Mutating a minibinder against phytoene synthase

The target is phytoene synthase from Sphingomonadaceae.

Target sequence: MAESEGSEGVFSTDNPERALMTTYAPAARRTAFLSLLALDDVLAEVPRTTHEPALGQMRLVWWRDALIALDGAPAPAQPVLRAIEHSVLPPGISGAELGEIAEGWAVLVEAEALSLADMERYAQGRGAGLFVAAAKVLGGEADMPLAEAGKGWALADLSRNLSDRGDADRAATLARPLLNHALRRKWPVHLRALGAMAHLRRMDLAADWRKPIALGSPKRVARLGWHRISGR

Starting binder sequence: MSEEAEEIAQNIAYTENDIRVLKELIRNPGPNSRGHRRAKREVLRRLERRLEELKDELADVRSGGSSSSSSSRSYRVRYS

Here is the predicted structure of the unmutated complex.
């Protein structure tokens, strides 16, 4: 029942699937998990809202440096940085580790054309970085392929959000084997929020790219429910 | 409004937003970026010049002049 910490807004979402799958996280660790998702959200806003590449790069450098600085100084008055300071650092995630996630996002604002190596660096920094950090705050990796699932998750998101269809198709092609392999495993209860994220992205790859994702559809809700129960 | 004028107006709005964001970044630099003030100001000057050019171009198109149609060649990675 304690999904949010009141009306702070930093954790709120209009995405009903995100609202549902975050309840899969153990209650005691849910705020830390939500804080990491909020970090990914604010980093995603940089390429979405910045049109000058030099500015996008400067904004992501700001985030990287602010995250790294948490290892040695109090968070500034920024809601996501404060949430990370309070909920993510104490379980043992360093600001330096989180700064690497920002470096993964920086690939998208530095490149004029995305090479396969660029997609790999993005997937490693954003996707693997987020999933590994999240698994740690959720209670440990439990020998799950977290980096692989995270990379597939990030590449699937990339394929839905890139305007260039060639790049989107290449990202999808990279994402499918990663998600298929990672989701062959039975996921432990404490990591099922992450497994749910990966399952939804695999479903996104199977959907018609021309249409918006039918958030909250019966098929998608059933998929989430089965994963909650079975770990598959 | 013609398609050309709408495109120029959109680029004006993008440039205005980038200028606003950059000014905020200059006011609130990160812990290790205090020494980068000169680079930020150089980018700001470039954006302000581009904004003036776009406004002039829009005015020309609206007065019935032919657009030089010179400058929207951005084939950047676009993430939405």
């Amino acid at each position: 029942m304690a999904e949010s910490e009141g009306s702070e807004g930093v954790f709120s979402t209009d995405n009903p699937e995100r609202a549902l799958m975050t309840t899969y996280a153990p209650a005691a660790r849910r705020t830390a998990f939500l804080s990491l998702l909020a970090l990914d959200d604010v980093l995603a806003e940089v390429p979405r809202t910045t049109h000058e590449p030099a500015l996008g790069q400067m904004r992501l450098v700001w985030w990287r440096d602010a995250l790294i600085a948490l290892d040695g100084a109090p968070a500034p008055a920024q809601p996501v940085l404060r949430a990370i300071e309070h909920s993510v650092l104490p379980p043992g995630i360093s600001g330096a580790e989180l700064g690497e996630i920002a470096e993964g996002w920086a690939v998208l604002v530095e490149a004029e054309a995305l090479s396969l190596a660029d997609m790999e660096r993005y997937a490693q920094g954003r996707g693997a970085g987020l999933f590994v950090a999240a698994a740690k705050v959720l209670g440990g990796e439990a020998d799950m392929p977290l980096a692989e699932a995270g990379k597939g998750w990030a590449l699937a998101d990339l394929s839905r959000n890139l305007s260039d269809r060639g790049d989107a198709d290449r990202a999808a092609t990279l994402a499918r084997p990663l998600l298929n392999h990672a989701l062959r495993r039975k996921w432990p209860v404490h990591l099922r929020a992450l497994g749910a994220m990966a399952h939804l992205r695999r479903m996104d790859l199977a959907a018609d790219w021309r249409k918006p994702i039918a958030l909250g559809s019966p098929k998608r809700v059933a998929r989430l429910g089965w994963h909650r129960i079975s770990g598959r | 409004m013609s398609e050309e004028a709408e495109e120029i107006a959109q680029n004006i709005a993008y440039t205005e937003n980038d200028i606003r964001v950059l000014k905020e970044l200059i006011r609130n630099p990160g812990p290790n970026s205090r020494g980068h003030r000169r680079a930020k100001r150089e980018v700001l000057r470039r954006l302000e010049r581009r904004l003036e050019e776009l406004k002039d171009e829009l005015a020309d198109v609206r007065s019935g002049g032919s657009s030089s149609s010179s400058s929207s060649r951005s084939y950047r990675v676009r993430y939405s």

Every structure and outcome described here is a computed prediction, and none is a measurement.

The first mutant changes the binder's L to I at position 25, K to E at 40, L to A at 47 and Y to W at 79. Predicted binding is far weaker than for its parent, the starting binder. In the parent, L25 and K40 touch target M58, L47 touches target E52, and Y79 sits among target P47, W105, L108 and L158 while hydrogen bonding to D157. The mutant cannot be placed reliably, so no single mutation can be blamed.

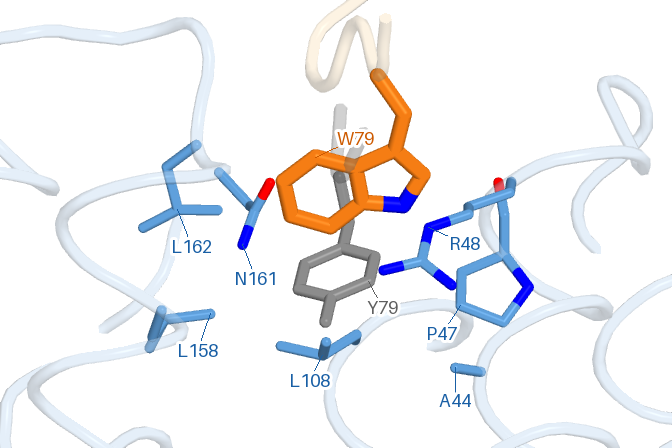
Y to W at position 79 near target P47, L108 and L158, with the old side chain gray, the new one orange and target residues blue. Throughout, dashed lines are the polar contacts of just the one model drawn; some don't hold up in repeat predictions, and the text doesn't count them.

Changing D to K at position 18 and P to I at 29 is predicted to weaken binding greatly. D18, in the binder's first helix, hydrogen bonds to the backbone of target H51 and E52, whereas P29 only grazes target W62. No dependable pose emerges, plausibly because lysine cannot accept hydrogen bonds as aspartate does.

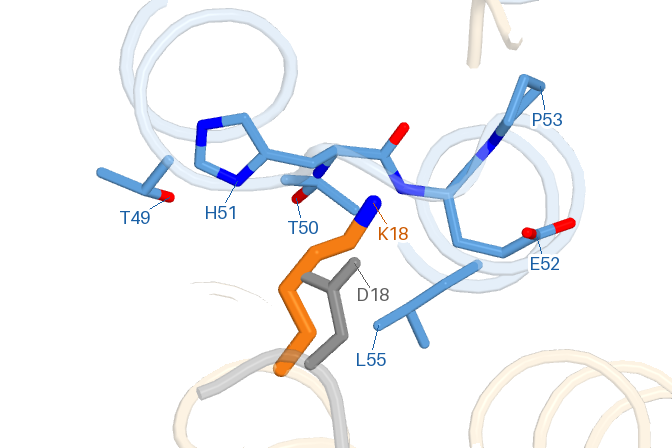
D to K at position 18, overlaid on the parent's pose near target H51, E52 and L55.

With R to H at position 46 and Y to I at 79, the mutant comes out far behind in the prediction. The parent's R46, in the second helix, forms a salt bridge with target E52. Histidine is shorter and mostly uncharged, and isoleucine lacks tyrosine's ring and hydroxyl. Either loss could matter, as the mutant's placement is uncertain.

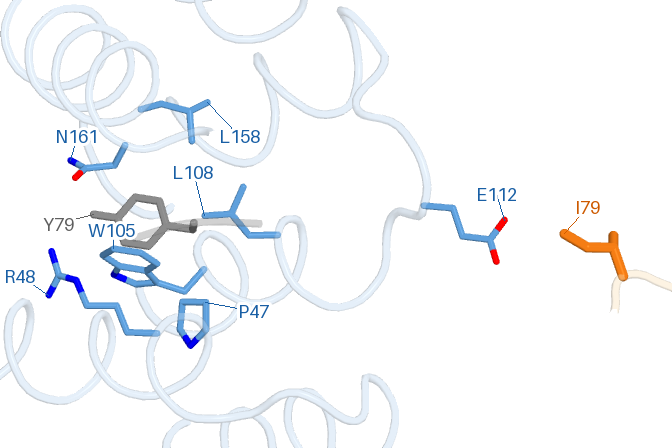
Y to I at position 79, overlaid on the parent's pose near target W105, L108 and L158.

For L to A at position 22 and V to D at 77, the predicted effect is positive. The smaller A22 still touches target L55. Position 77, in the binder's tail, trades packing against target A111, A113 and L114 for a hydrogen bond from its backbone to target S163. Binder R50 gains a salt bridge with target E52, and binder R76 gains hydrogen bonds to the backbone of target H51 and V109. A polar residue may let the tail settle more favorably, although neither mutation is tested alone. This mutant becomes the parent.

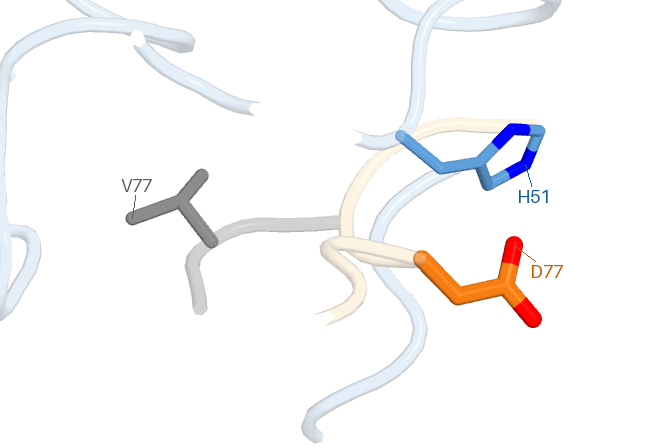
V to D at position 77, shown with target H51.

The next mutant carries P to I at position 31 and R to E at 78, and its predicted binding is much weaker. Binder P31 rests on target D65, A66 and A69, while I31 only brushes A69. Binder R78 hydrogen bonds to the backbone of target L108, A111 and E112. Glutamate cannot donate such bonds, which may explain why they vanish and the binder shifts.

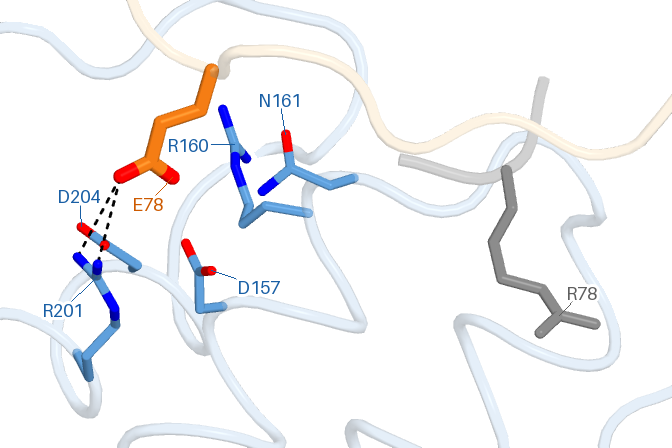
R to E at position 78, shown with target D157, R160 and N161.

Combining D to H at position 18 with D to N at 77 has a strongly negative predicted effect. No reliable pose is found. Since binder D77 bonds to the target through its backbone, which asparagine retains, suspicion falls more on losing the D18 carboxylate beside target H51 and E52.

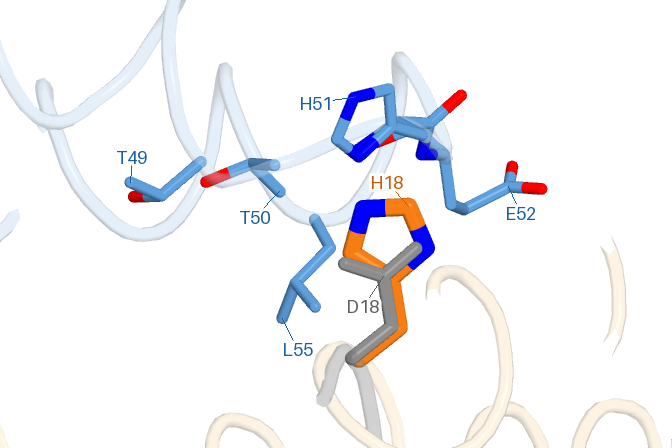
D to H at position 18, overlaid on the parent's pose near target H51, E52 and L55.

N to Y at position 17 with R to E at 78 falls far behind the parent in the prediction. Binder Y17 touches target T49 but loses asparagine's hydrogen bond to its backbone. Binder E78 finds no lasting partner and the pose moves again, pointing to the shared charge reversal as a likely cause.

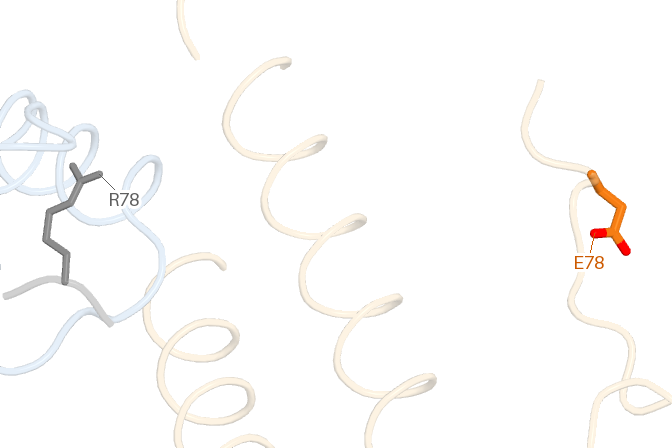
R to E at position 78, with the parent overlaid on the mutant's pose.

Another mutant combines Y to A at position 14, A to S at 22, R to E at 50 and R to K at 76. Predicted binding is weaker. The small residues at 14 and 22 still touch target H51 and L55, respectively. However, E50 loses the salt bridge to target E52, whose charge it now shares, and K76 gives up arginine's contacts with target H51, P53 and V109. These losses probably outweigh a new hydrogen bond from binder D77 to target H51.

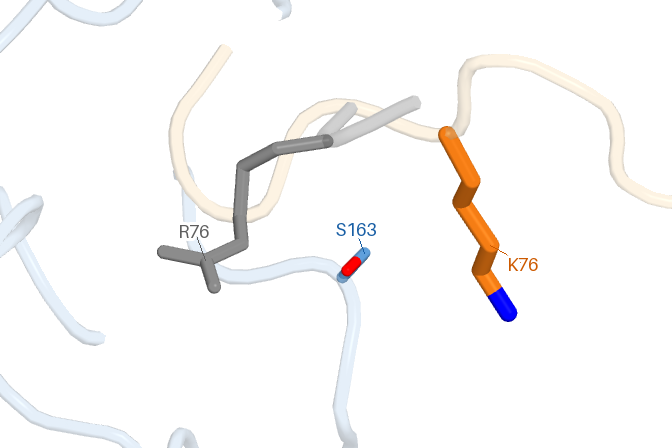
R to K at position 76, shown with target S163.

Y to F at position 75 and R to E at 78 are together predicted to weaken binding. Binder F75 loses tyrosine's contact with target H51, and binder E78 again holds on to nothing. The pose shifts as in both earlier E78 mutants, suggesting that arginine here helps position the whole binder.

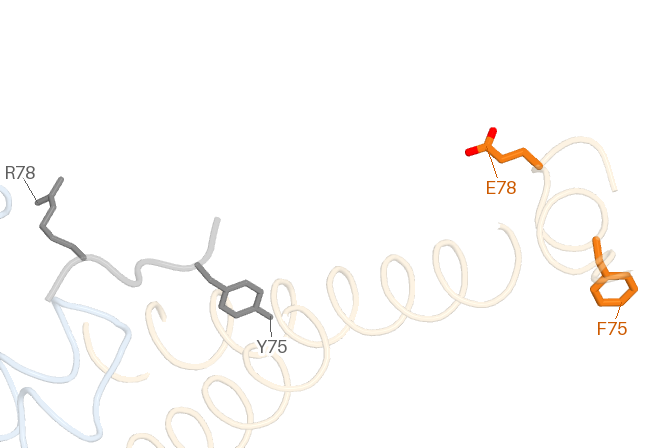
R to E at position 78 and Y to F at 75, with the parent overlaid on the mutant's pose.

With Y to W at position 14 and E to D at 57, the mutant comes out ahead in the prediction. Binder W14 keeps the packing against target H51 and adds a hydrogen bond to it. Position 57 has no persistent target contact before or after, so the indole ring is the likelier, though unproven, contributor. Both mutations are carried forward.

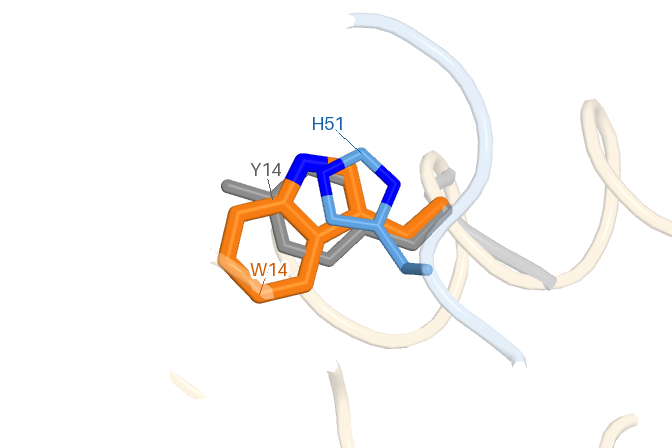
Y to W at position 14, beside target H51.

Changing R to F at position 76 and Y to F at 79 makes predicted binding far weaker. F76 lies against target P47, H51 and V109 but makes none of arginine's hydrogen bonds. F79, lacking the hydroxyl, loses the bond to target D157 as well as packing with W105 and L158. Aromatic bulk seems a poor substitute for these polar contacts.

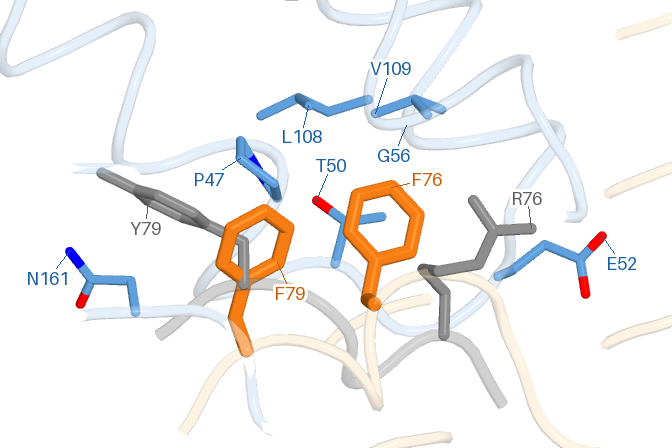
Y to F at position 79 and R to F at 76, near target P47, L108, V109 and N161.

The next mutant has W to T at position 14, P to V at 29, R to M at 76 and Y to H at 79. The predicted effect is large and negative. It replaces residues that hold target H51 and the pocket beside target D157, but without a trustworthy pose their contributions cannot be separated.

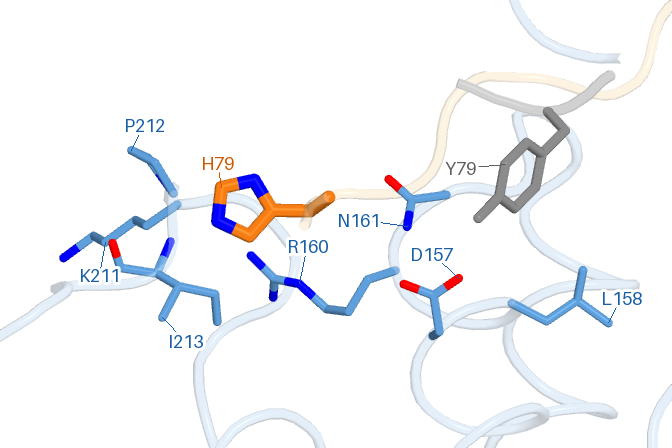
Y to H at position 79, overlaid on the parent's pose near target D157, L158 and N161.

Pairing Y to W at position 75 with Y to H at 79 is predicted to weaken binding sharply. Position 75 moves from target H51 to P47, while H79 loses tyrosine's pocket contacts and merely skims target L162. The binder shifts, perhaps because histidine is too small and polar to fill that pocket.

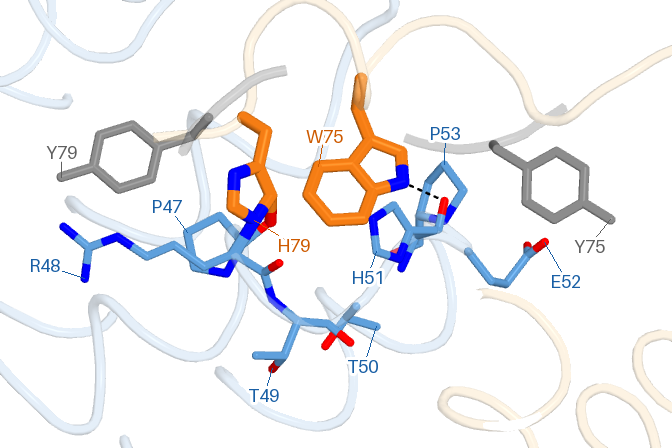
Y to H at position 79 and Y to W at 75, shown with target P47 through P53.

G to V at position 30 with R to H at 46 leaves predicted binding about the same. V30 settles against target W62, D65 and A66, but binder P31 loses its own contacts along that helix, and H46 loses the salt bridge to target E52. Gains and losses may cancel, and the parent is kept. Tolerance of H46 here suggests that I79 was the main problem in their earlier pairing.

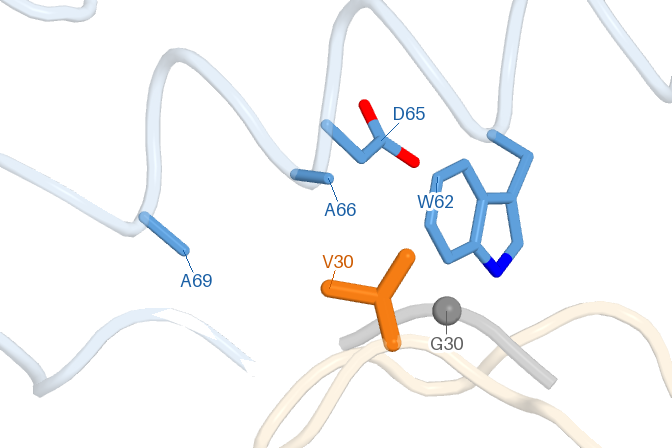
G to V at position 30, beside target W62, D65, A66 and A69.

For P to V at position 29 and S to L at 80, predicted binding is much weaker. V29 loses a faint contact with target W62. L80 keeps its backbone hydrogen bonds but lacks serine's side-chain bond to the backbone of target N161, and binder R76 also loses some contacts. The serine hydroxyl or proline's rigidity may matter, though these modest changes do not fully explain so large a drop.

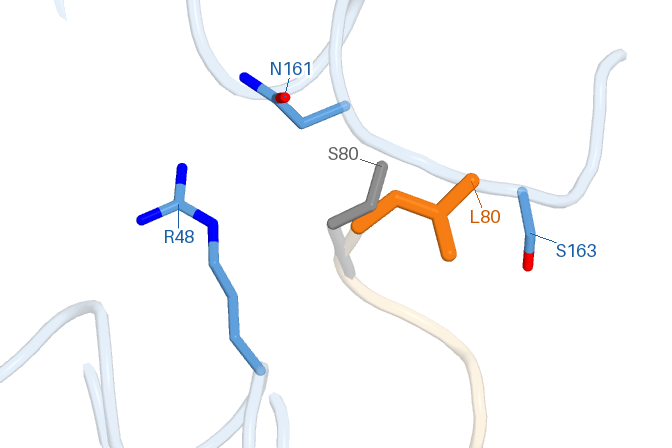
S to L at position 80, near target R48, N161 and S163.

A mutant with N to Y at position 11, K to Q at 40, E to L at 53 and Y to M at 75 has stronger predicted binding and becomes the parent. The contacts do not explain why. Positions 11 and 53 make no lasting target contact, Q40 touches target M58 as lysine did, and M75 only grazes target H51. Binder W14 even loses its hydrogen bond.

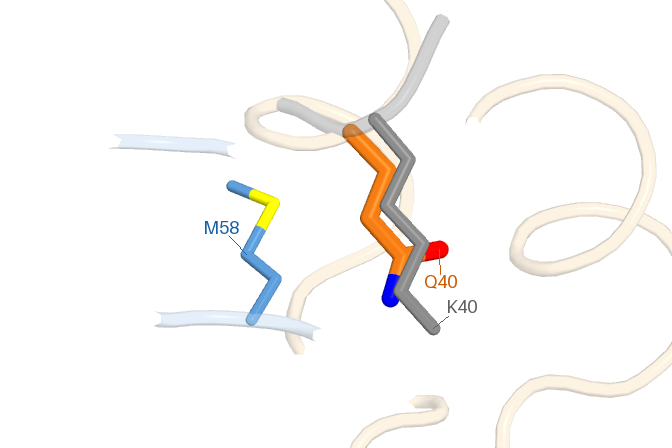
K to Q at position 40, beside target M58.

With N to H at position 17 and R to M at 76, the mutant comes out about level in the prediction. H17 preserves the hydrogen bond to the backbone of target T49. M76 keeps the backbone pairing with target H51 and lies against H51, P53 and V109, which may offset losing arginine's side-chain hydrogen bonds. The parent is retained.

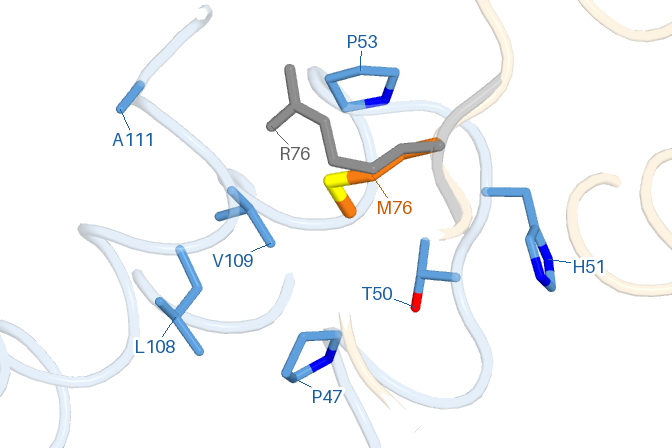
R to M at position 76, near target H51, P53 and V109.

The best design overall is therefore that parent, which comes out far ahead of the starting binder in the prediction and has a confidently modelled interface. Its new residues are Y11, W14, A22, Q40, L53, D57, M75 and D77.

Final binder sequence: MSEEAEEIAQYIAWTENDIRVAKELIRNPGPNSRGHRRAQREVLRRLERRLELLKDDLADVRSGGSSSSSSSRSMRDRYS

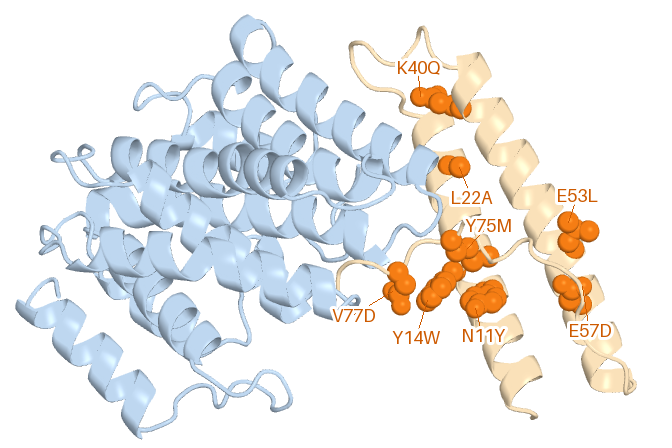
The final complex, with the target pale blue, the binder pale orange and side chains that differ from the start as orange spheres.

The predictions favor a binder that grips this target with both its helices and its tail, although mutations always come in groups, so individual roles are inferred. In the tail, they favor tyrosine at 79 to fill a largely hydrophobic pocket and reach target D157, arginine at 78 to bond to the target backbone, and small polar residues, D77 and S80, on either side. Position 76 accepts arginine or methionine when its backbone stays paired with target H51.

On the helices, the favored design has aspartate at 18 against the backbone of target H51 and E52, a large aromatic at 14 against target H51, and arginines facing target E52, with R46 apparently replaceable. Nonpolar V21, A22, L25 and V43, with P31 in the loop, cover the target helix from L55 to A69. The predictions argue against glutamate at 78, replacing D18 or Y79, and pairing valine at 29 with leucine at 80.